Engineer: The target is a DUF7718 domain-containing protein from Candidatus Hakubella thermalkaliphila, possibly just one domain of it: MPTQEKWTNRLTHQDRIEVRITKRGKEVLHFSVQYLAEMAGDWKPIMRYDTAHGGPHMDISRPDGTAERRWLKISDPGVALNYAISDIQERWESYRAEYERGRRLK

The starting design is a 66-residue minibinder: NRNALLSERQARRRLRITERHAKASKASPEQLRKLEALRERMRRTGGRGFTDRDFDPIFFVDESQQ

Co-folded model of the target and the binder:
Amino acid sequence: MPTQEKWTNRLTHQDRIEVRITKRGKEVLHFSVQYLAEMAGDWKPIMRYDTAHGGPHMDISRPDGTAERRWLKISDPGVALNYAISDIQERWESYRAEYERGRRLK
Amino acid sequence: NRNALLSERQARRRLRITERHAKASKASPEQLRKLEALRERMRRTGGRGFTDRDFDPIFFVDESQQ
């Protein structure tokens, strides 16, 4: 039977990663890894990696409610999960800055 | 628009991370060619002139909408 794991990694008091993993034994079947930032009292979803819609991909949110989807060339969900977590840990400040730039451009 | 230049240290770290992921994902011949081109560029430039965009093509499908 598949099991689910869920945890949060707080990067700062205003930045966190939320991870959801569906596993069968040690095999990753599905995941969602989301970076959220607190802005003006609200937690905003800035970007997300997940395996919905046919495979691993990244969605980058824009302040106007649109999103850009980019598909990963990593077929194994477990490898893609590790890539996703590593990418956010390395680049969350850049993702936040780009989102904030979009807010200022109106 | 992610055009900010990386420092030399940031670029070297990004390449190392990219190499680790390429190994873990058993990168395709195309991905390995792109990785080798980045390694050669890193040697030639000492890490100057890189942006985050330079590393994206290895693990993402080619973008036709950007």

What does the site look like?

Analyst: The target offers a strand segment including Arg70 and Trp71, a loop from Leu72 to Ile74, and a helical surface carrying Tyr83, Asp87, Glu90 and Arg91. The binder meets it with three helices and a C-terminal loop. All structures and binding effects here are computed, not measured.

Engineer: Call the best design so far the parent. What's the likely effect of F59Y in the binder?

Analyst: Likely a loss in binding. In helix 3, Tyr59 keeps the phenylalanine's packing against the target's Ile74 and Tyr83, and its backbone hydrogen bond with Lys73. However, binder Gln31 loses its hydrogen bond to the Lys73 backbone. The added hydroxyl may suit this nonpolar patch poorly.

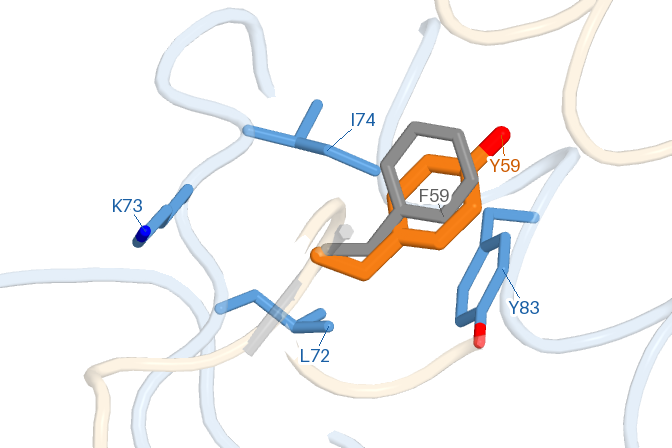
F59Y near the target's Lys73, Ile74 and Tyr83, with the old side chain gray, the new one orange and target residues blue. Here and below, any dashes link polar atoms that lie close in one sampled model; only those that persist from model to model count as bonds in the text.

Engineer: I'm curious whether K34R holds the target more firmly than the parent does.

Analyst: No, about as firmly in the predictions, so the parent stays. Either residue puts a positive charge on helix 2 near the target's Lys73, so any repulsion presumably remains. Binder Gln31 loses its hydrogen bond here too, so that loss alone needn't be costly.

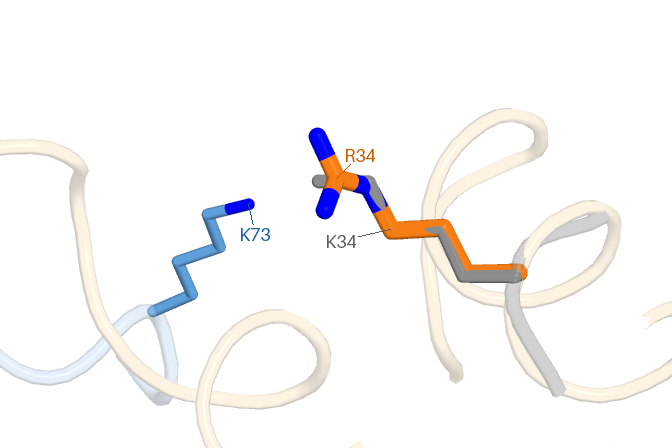
K34R beside the target's Lys73.

Engineer: Should I prioritize V61A/E63Y?

Analyst: No particular reason; predicted binding is essentially unchanged. In the binder's C-terminal loop, Ala61 keeps the backbone hydrogen bond with the target's Trp71 but loses valine's packing there. Tyr63 removes a negative charge near the target's Glu68 and rests against Glu68 and Arg70. The effects may cancel, but this candidate can't separate them.

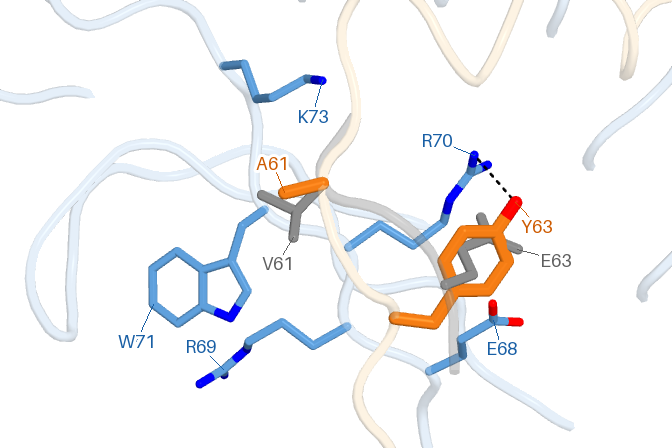
V61A/E63Y along the target's Glu68, Arg70 and Trp71, with the old binder laid onto the new pose.

Engineer: Give me a call on H21K: keep, cut, or indifferent?

Analyst: Cut; predicted binding worsens. His21, in helix 1, lies against the target's Tyr83. With lysine, there is no reliable pose to inspect. A flexible, charged chain may be a poor replacement for a compact ring.

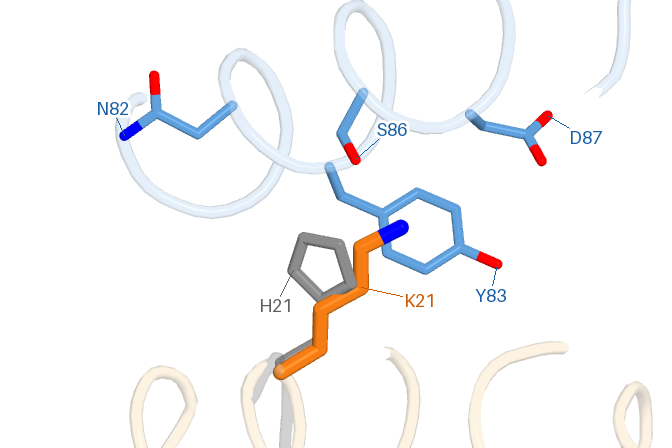
H21K near the target's Asn82 and Tyr83.

Engineer: Does F60D compromise binding relative to the parent?

Analyst: Yes, severely, according to the predictions. Phe60, just after helix 3, nestles among the target's Met58, Arg70, Leu72 and Tyr83. The aspartate candidate has no dependable placement, plausibly because this largely nonpolar pocket disfavors a charge.

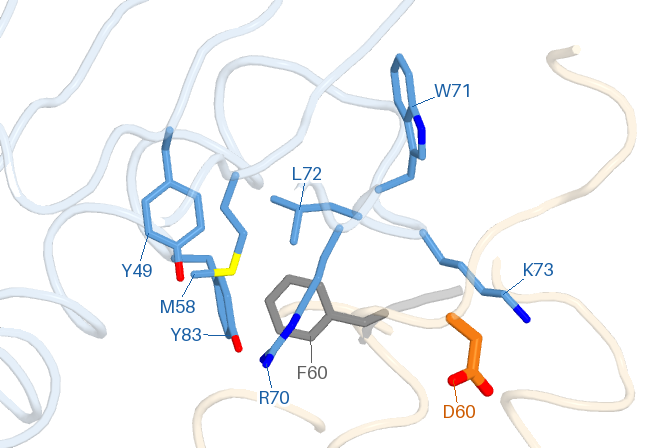
F60D among the target's Met58, Arg70, Leu72 and Tyr83.

Engineer: What's the likely effect of E30Y?

Analyst: Likely a large loss. Glu30, in helix 2, only grazes the target's Lys73, and the tyrosine candidate's pose is uncertain. Charge balance might matter, but so faint a contact doesn't explain the drop.

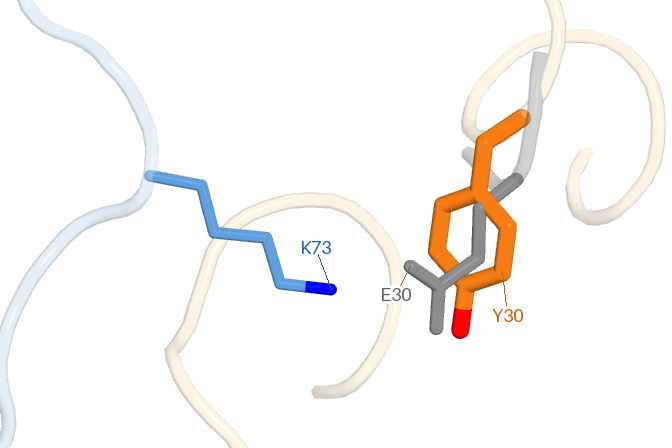
E30Y near the target's Lys73.

Engineer: Does F59L leave the target bound more firmly?

Analyst: No, less firmly, as modelled. Leu59 retains contact with the target's Lys73 and Tyr83 but no longer reaches Ile74. Binder Arg14 and Ile17 gain contacts, while Gln31 loses its hydrogen bond and Asp56 its salt bridge to the target's Arg91. Leucine may be too small to span the patch.

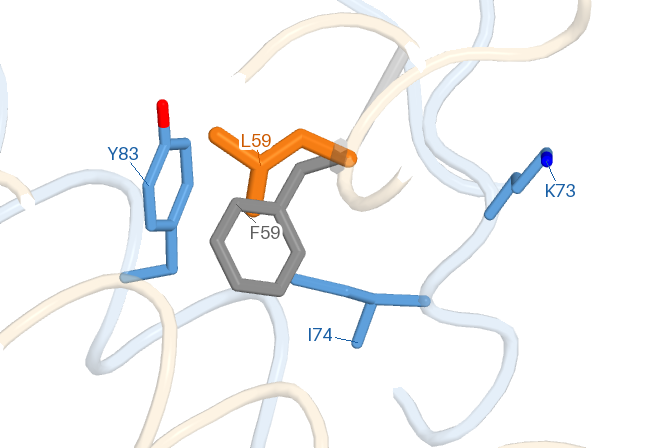
F59L beside the target's Lys73, Ile74 and Tyr83.

Engineer: Should I prioritize F60L?

Analyst: Yes; predicted binding rises, and this becomes the parent. Leu60 gives up the target's Tyr83 but still fits against Met58, Arg70 and Leu72. Binder Val61 gains packing on the target's Lys73, and binder Asp52's backbone bonds to Arg91. A smaller hydrophobic side chain may let neighboring segments settle better.

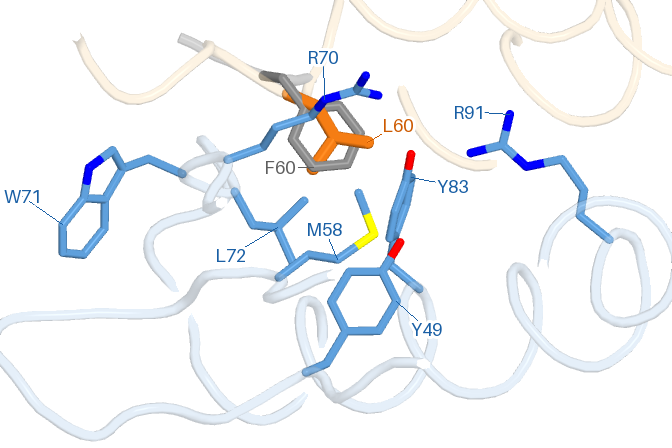
F60L among the target's Met58, Arg70, Leu72 and Tyr83.

Engineer: Keep, cut, or indifferent on P57E?

Analyst: Cut; predicted binding falls sharply. Pro57, in helix 3, has no consistent target contact in this parent. Glu57's backbone bonds to the target's Lys73, but binder Arg14 loses its salt bridge to Glu90, and binder Asp52 its bond to Arg91. Proline's rigidity may help position this segment.

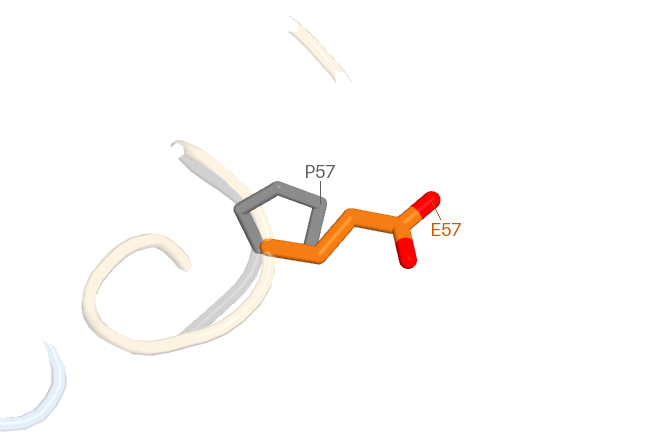
P57E, with no target residue close enough to draw.

Engineer: Does R20Q compromise binding?

Analyst: Yes, it is predicted to. From helix 1, Arg20 hydrogen-bonds to the target's Ser86, whereas glutamine finds no lasting partner, perhaps for lack of reach. Binder Arg14 also loses its salt bridge to the target's Glu90.

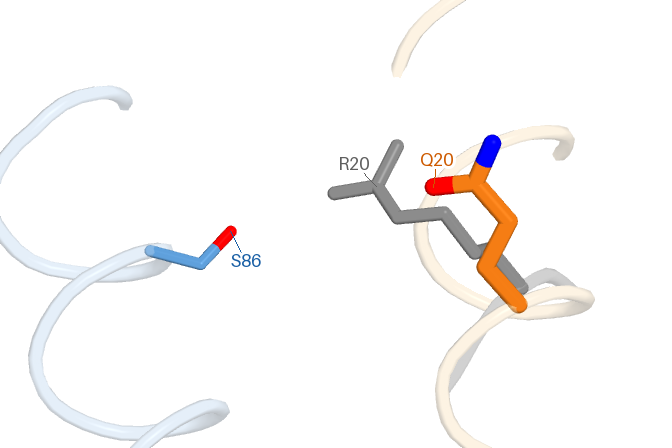
R20Q beside the target's Ser86.

Engineer: What's the likely effect of Q66E?

Analyst: Likely a loss in binding. Neither residue at the binder's C-terminus engages the target consistently, so the contacts leave this unexplained.

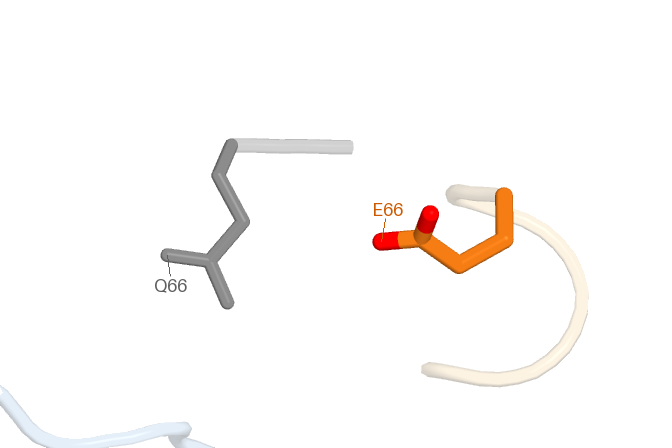
Q66E, with the old binder laid onto the new pose and no target residue close enough to draw.

Engineer: I'm curious whether R14E gives a firmer hold than the parent has.

Analyst: No, a much weaker one is predicted. Arg14, in helix 1, pairs with the target's Glu90 and leans on Arg91. Glu14 forms a salt bridge with Arg91 instead, while binder Ser25 loses contact with the target's Ile74 and binder Asp52 loses its bond to Arg91. The nearby acidic residues probably favor a positive charge, despite Arg91.

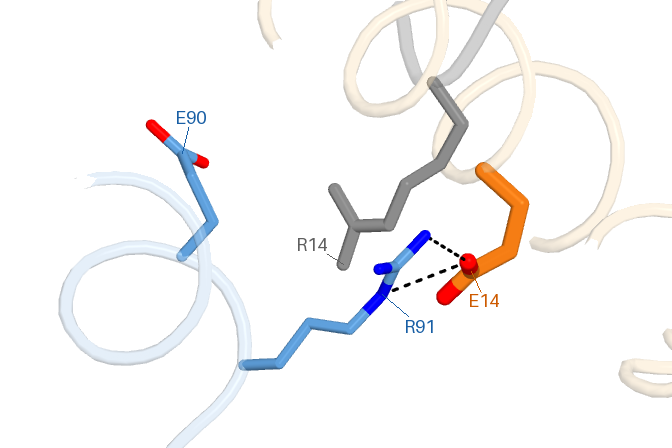
R14E facing the target's Glu90 and Arg91.

Engineer: Should I prioritize E63P?

Analyst: Yes; computed binding improves, so the parent now carries F60L/E63P. Glu63 touches the target's Arg69 and hydrogen-bonds with Arg69 and Trp71; Pro63 rests on Arg70 instead. Binder Val61 and Gln66 gain hydrogen bonds to that strand, although binder Arg14 and Asp56 each lose a salt bridge. Proline may stiffen the loop into a shape that follows the strand.

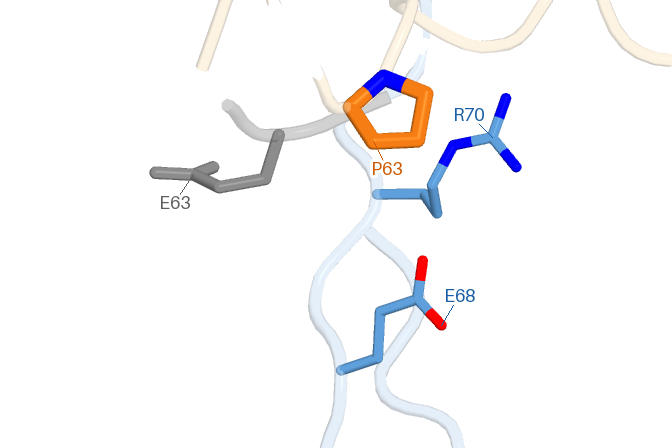
E63P near the target's Glu68 and Arg70, with the old binder laid onto the new pose.

Engineer: What's your call on F59L in this parent?

Analyst: Cut; predicted binding worsens greatly. Phe59 still covers the target's Ile74 and Tyr83, and the leucine candidate yields no trustworthy pose. With tyrosine also faring worse earlier, the patch seems to prefer a plain aromatic ring.

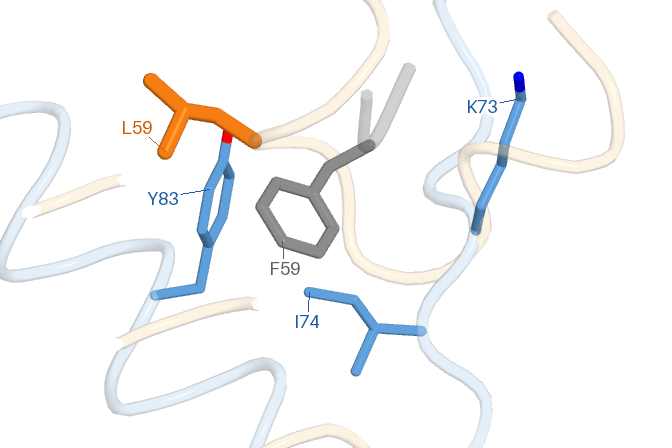
F59L near the target's Lys73, Ile74 and Tyr83, with the candidate laid onto the parent's pose.

Engineer: Does P57E compromise binding in this parent?

Analyst: Yes, predicted binding drops. Proline and glutamate now both bond through their backbone to the target's Lys73. Binder Asp52 trades hydrogen bonds with the target's Arg91 and Ser94 for a salt bridge to Arg91. Again the changes appear elsewhere, consistent with a shaping role for proline.

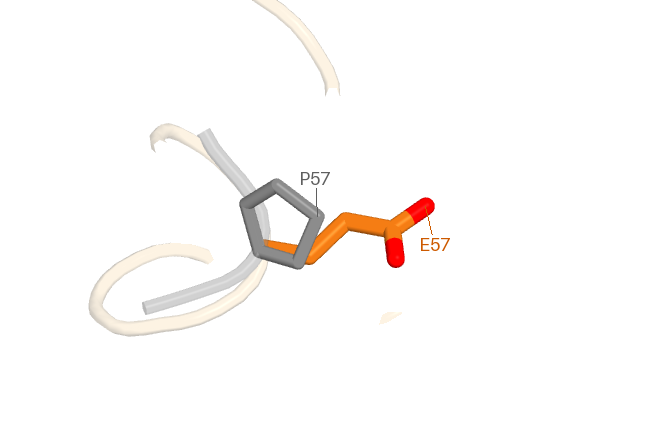
P57E, with no target residue near enough to show.

Engineer: What's the likely effect of D52K?

Analyst: Likely a large loss. Asp52, in helix 3, sits against the target's Arg91 and hydrogen-bonds to it and Ser94. The lysine candidate can't be placed with confidence; repulsion from Arg91 is a plausible cause.

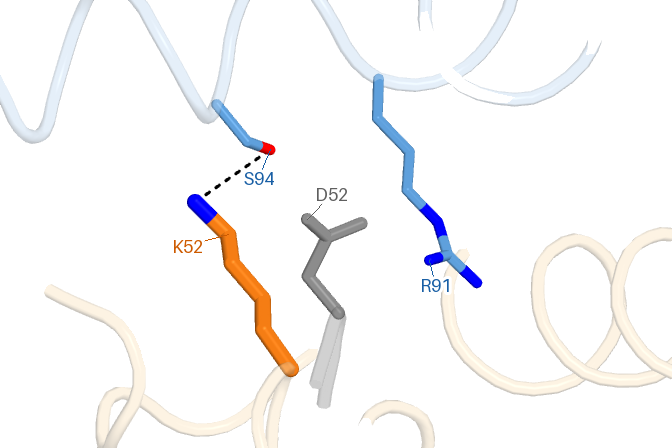
D52K beside the target's Arg91 and Ser94.

Engineer: Does R2S/D52F leave the target bound more firmly?

Analyst: Yes, more firmly in the predictions, and both substitutions pass into the parent. Near the binder's N-terminus, Ser2 keeps contact with the target's Glu98, removes a positive charge near Arg101, and hydrogen-bonds to Ser94 and Glu98. Phe52 exchanges aspartate's hydrogen bonds for packing across the target's Glu90, Arg91 and Ser94, where long side chains offer a ring some nonpolar surface. Binder Arg14 gains salt bridges to the target's Asp87 and Glu90. Neither substitution can be credited alone.

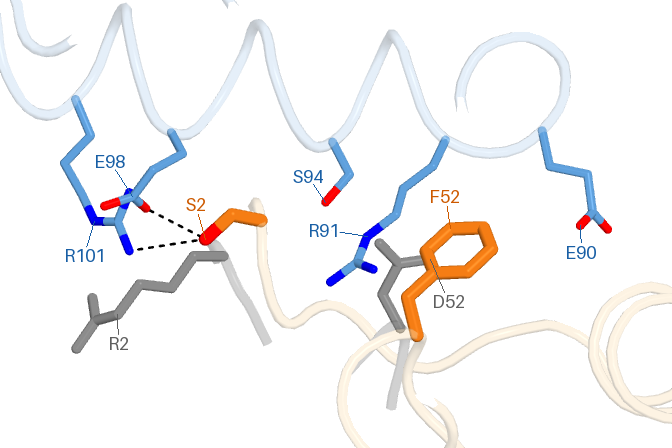
R2S/D52F along the target's Glu90, Arg91, Ser94, Glu98 and Arg101.

Engineer: Should I prioritize D56I?

Analyst: No, deprioritize it; predicted binding falls steeply. Asp56, in helix 3, forms salt bridges with the target's Arg70 and Arg91. Isoleucine can make neither, which probably explains why no convincing pose emerges.

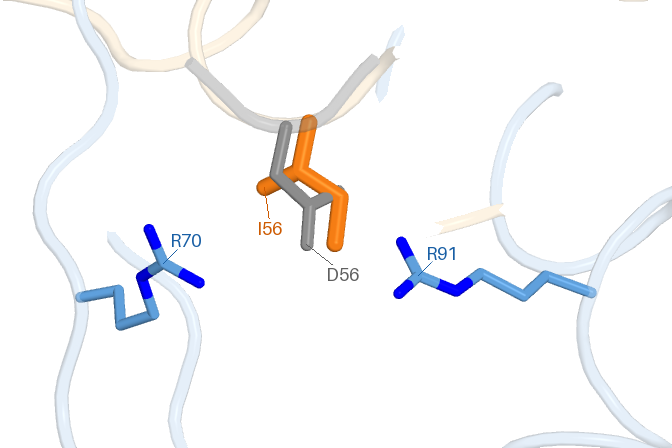
D56I near the target's Arg70 and Arg91, with the candidate laid onto the parent's pose.

Engineer: Give me a call on R14F/F52R.

Analyst: Cut; predicted binding is far worse. Phe14 contacts the target's Tyr83, Asp87, Glu90 and Arg91 but forfeits arginine's salt bridges. Arg52 lets go of the target's Glu90, adds contact with Tyr95, hydrogen-bonds to Arg91 and Ser94, and pairs with Glu98. These additions evidently don't compensate, though either substitution could be responsible.

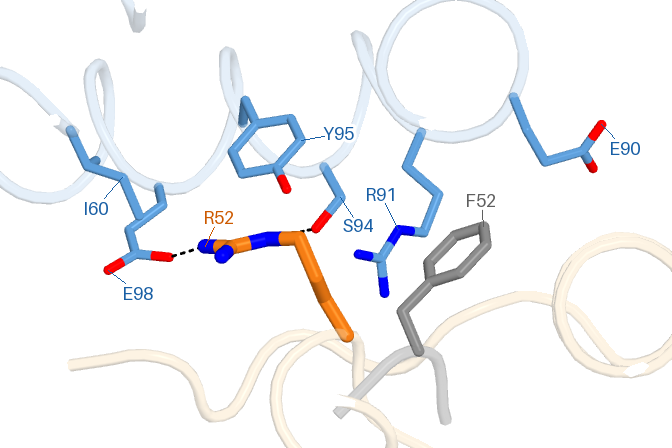
F52R among the target's Glu90, Arg91, Ser94, Tyr95 and Glu98.

Engineer: Which design comes out best overall?

Analyst: The one carrying R2S/D52F/F60L/E63P, which has a confidently modelled interface and far better predicted binding than the start: NSNALLSERQARRRLRITERHAKASKASPEQLRKLEALRERMRRTGGRGFTFRDFDPIFLVDPSQQ

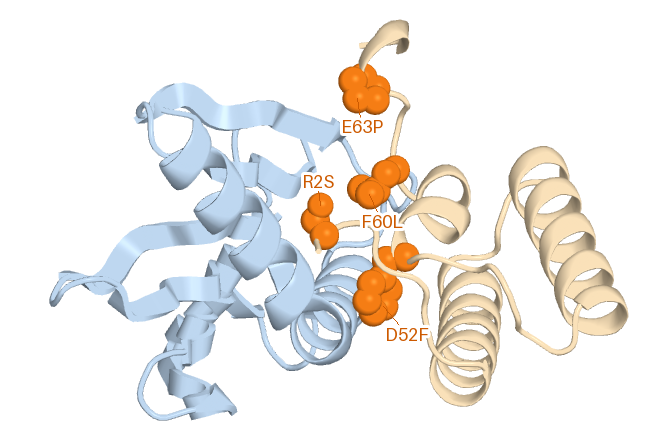
The whole final complex, with the target pale blue, the binder pale orange and side chains that differ from the start as orange spheres.

Engineer: So what does this target want from a binder?

Analyst: The predictions favor a hydrophobic center: binder Phe59 against the target's Ile74 and Tyr83, binder Leu60 among Met58, Arg70 and Leu72, and binder His21 on Tyr83. Around it, they favor complementary charges, with binder Asp56 pairing with the target's Arg70 and Arg91, and binder Arg14 with Asp87 and Glu90.

Along the target's strand, they favor backbone hydrogen bonds from binder Val61, with prolines at 57 and 63 probably setting the shape. Binder Ser2 and Phe52 are favored as a pair against the target's helix. Binder Arg20, Glu30 and Gln66 are worth retaining, though the reasons are less clear.

In the binder, the predictions argue against aspartate at 60, tyrosine or leucine at 59, lysine at 21 or 52, and removing the native charge at 14 or 56. A new salt bridge or hydrogen bond is not enough by itself, since several candidates gain one and still lose predicted binding.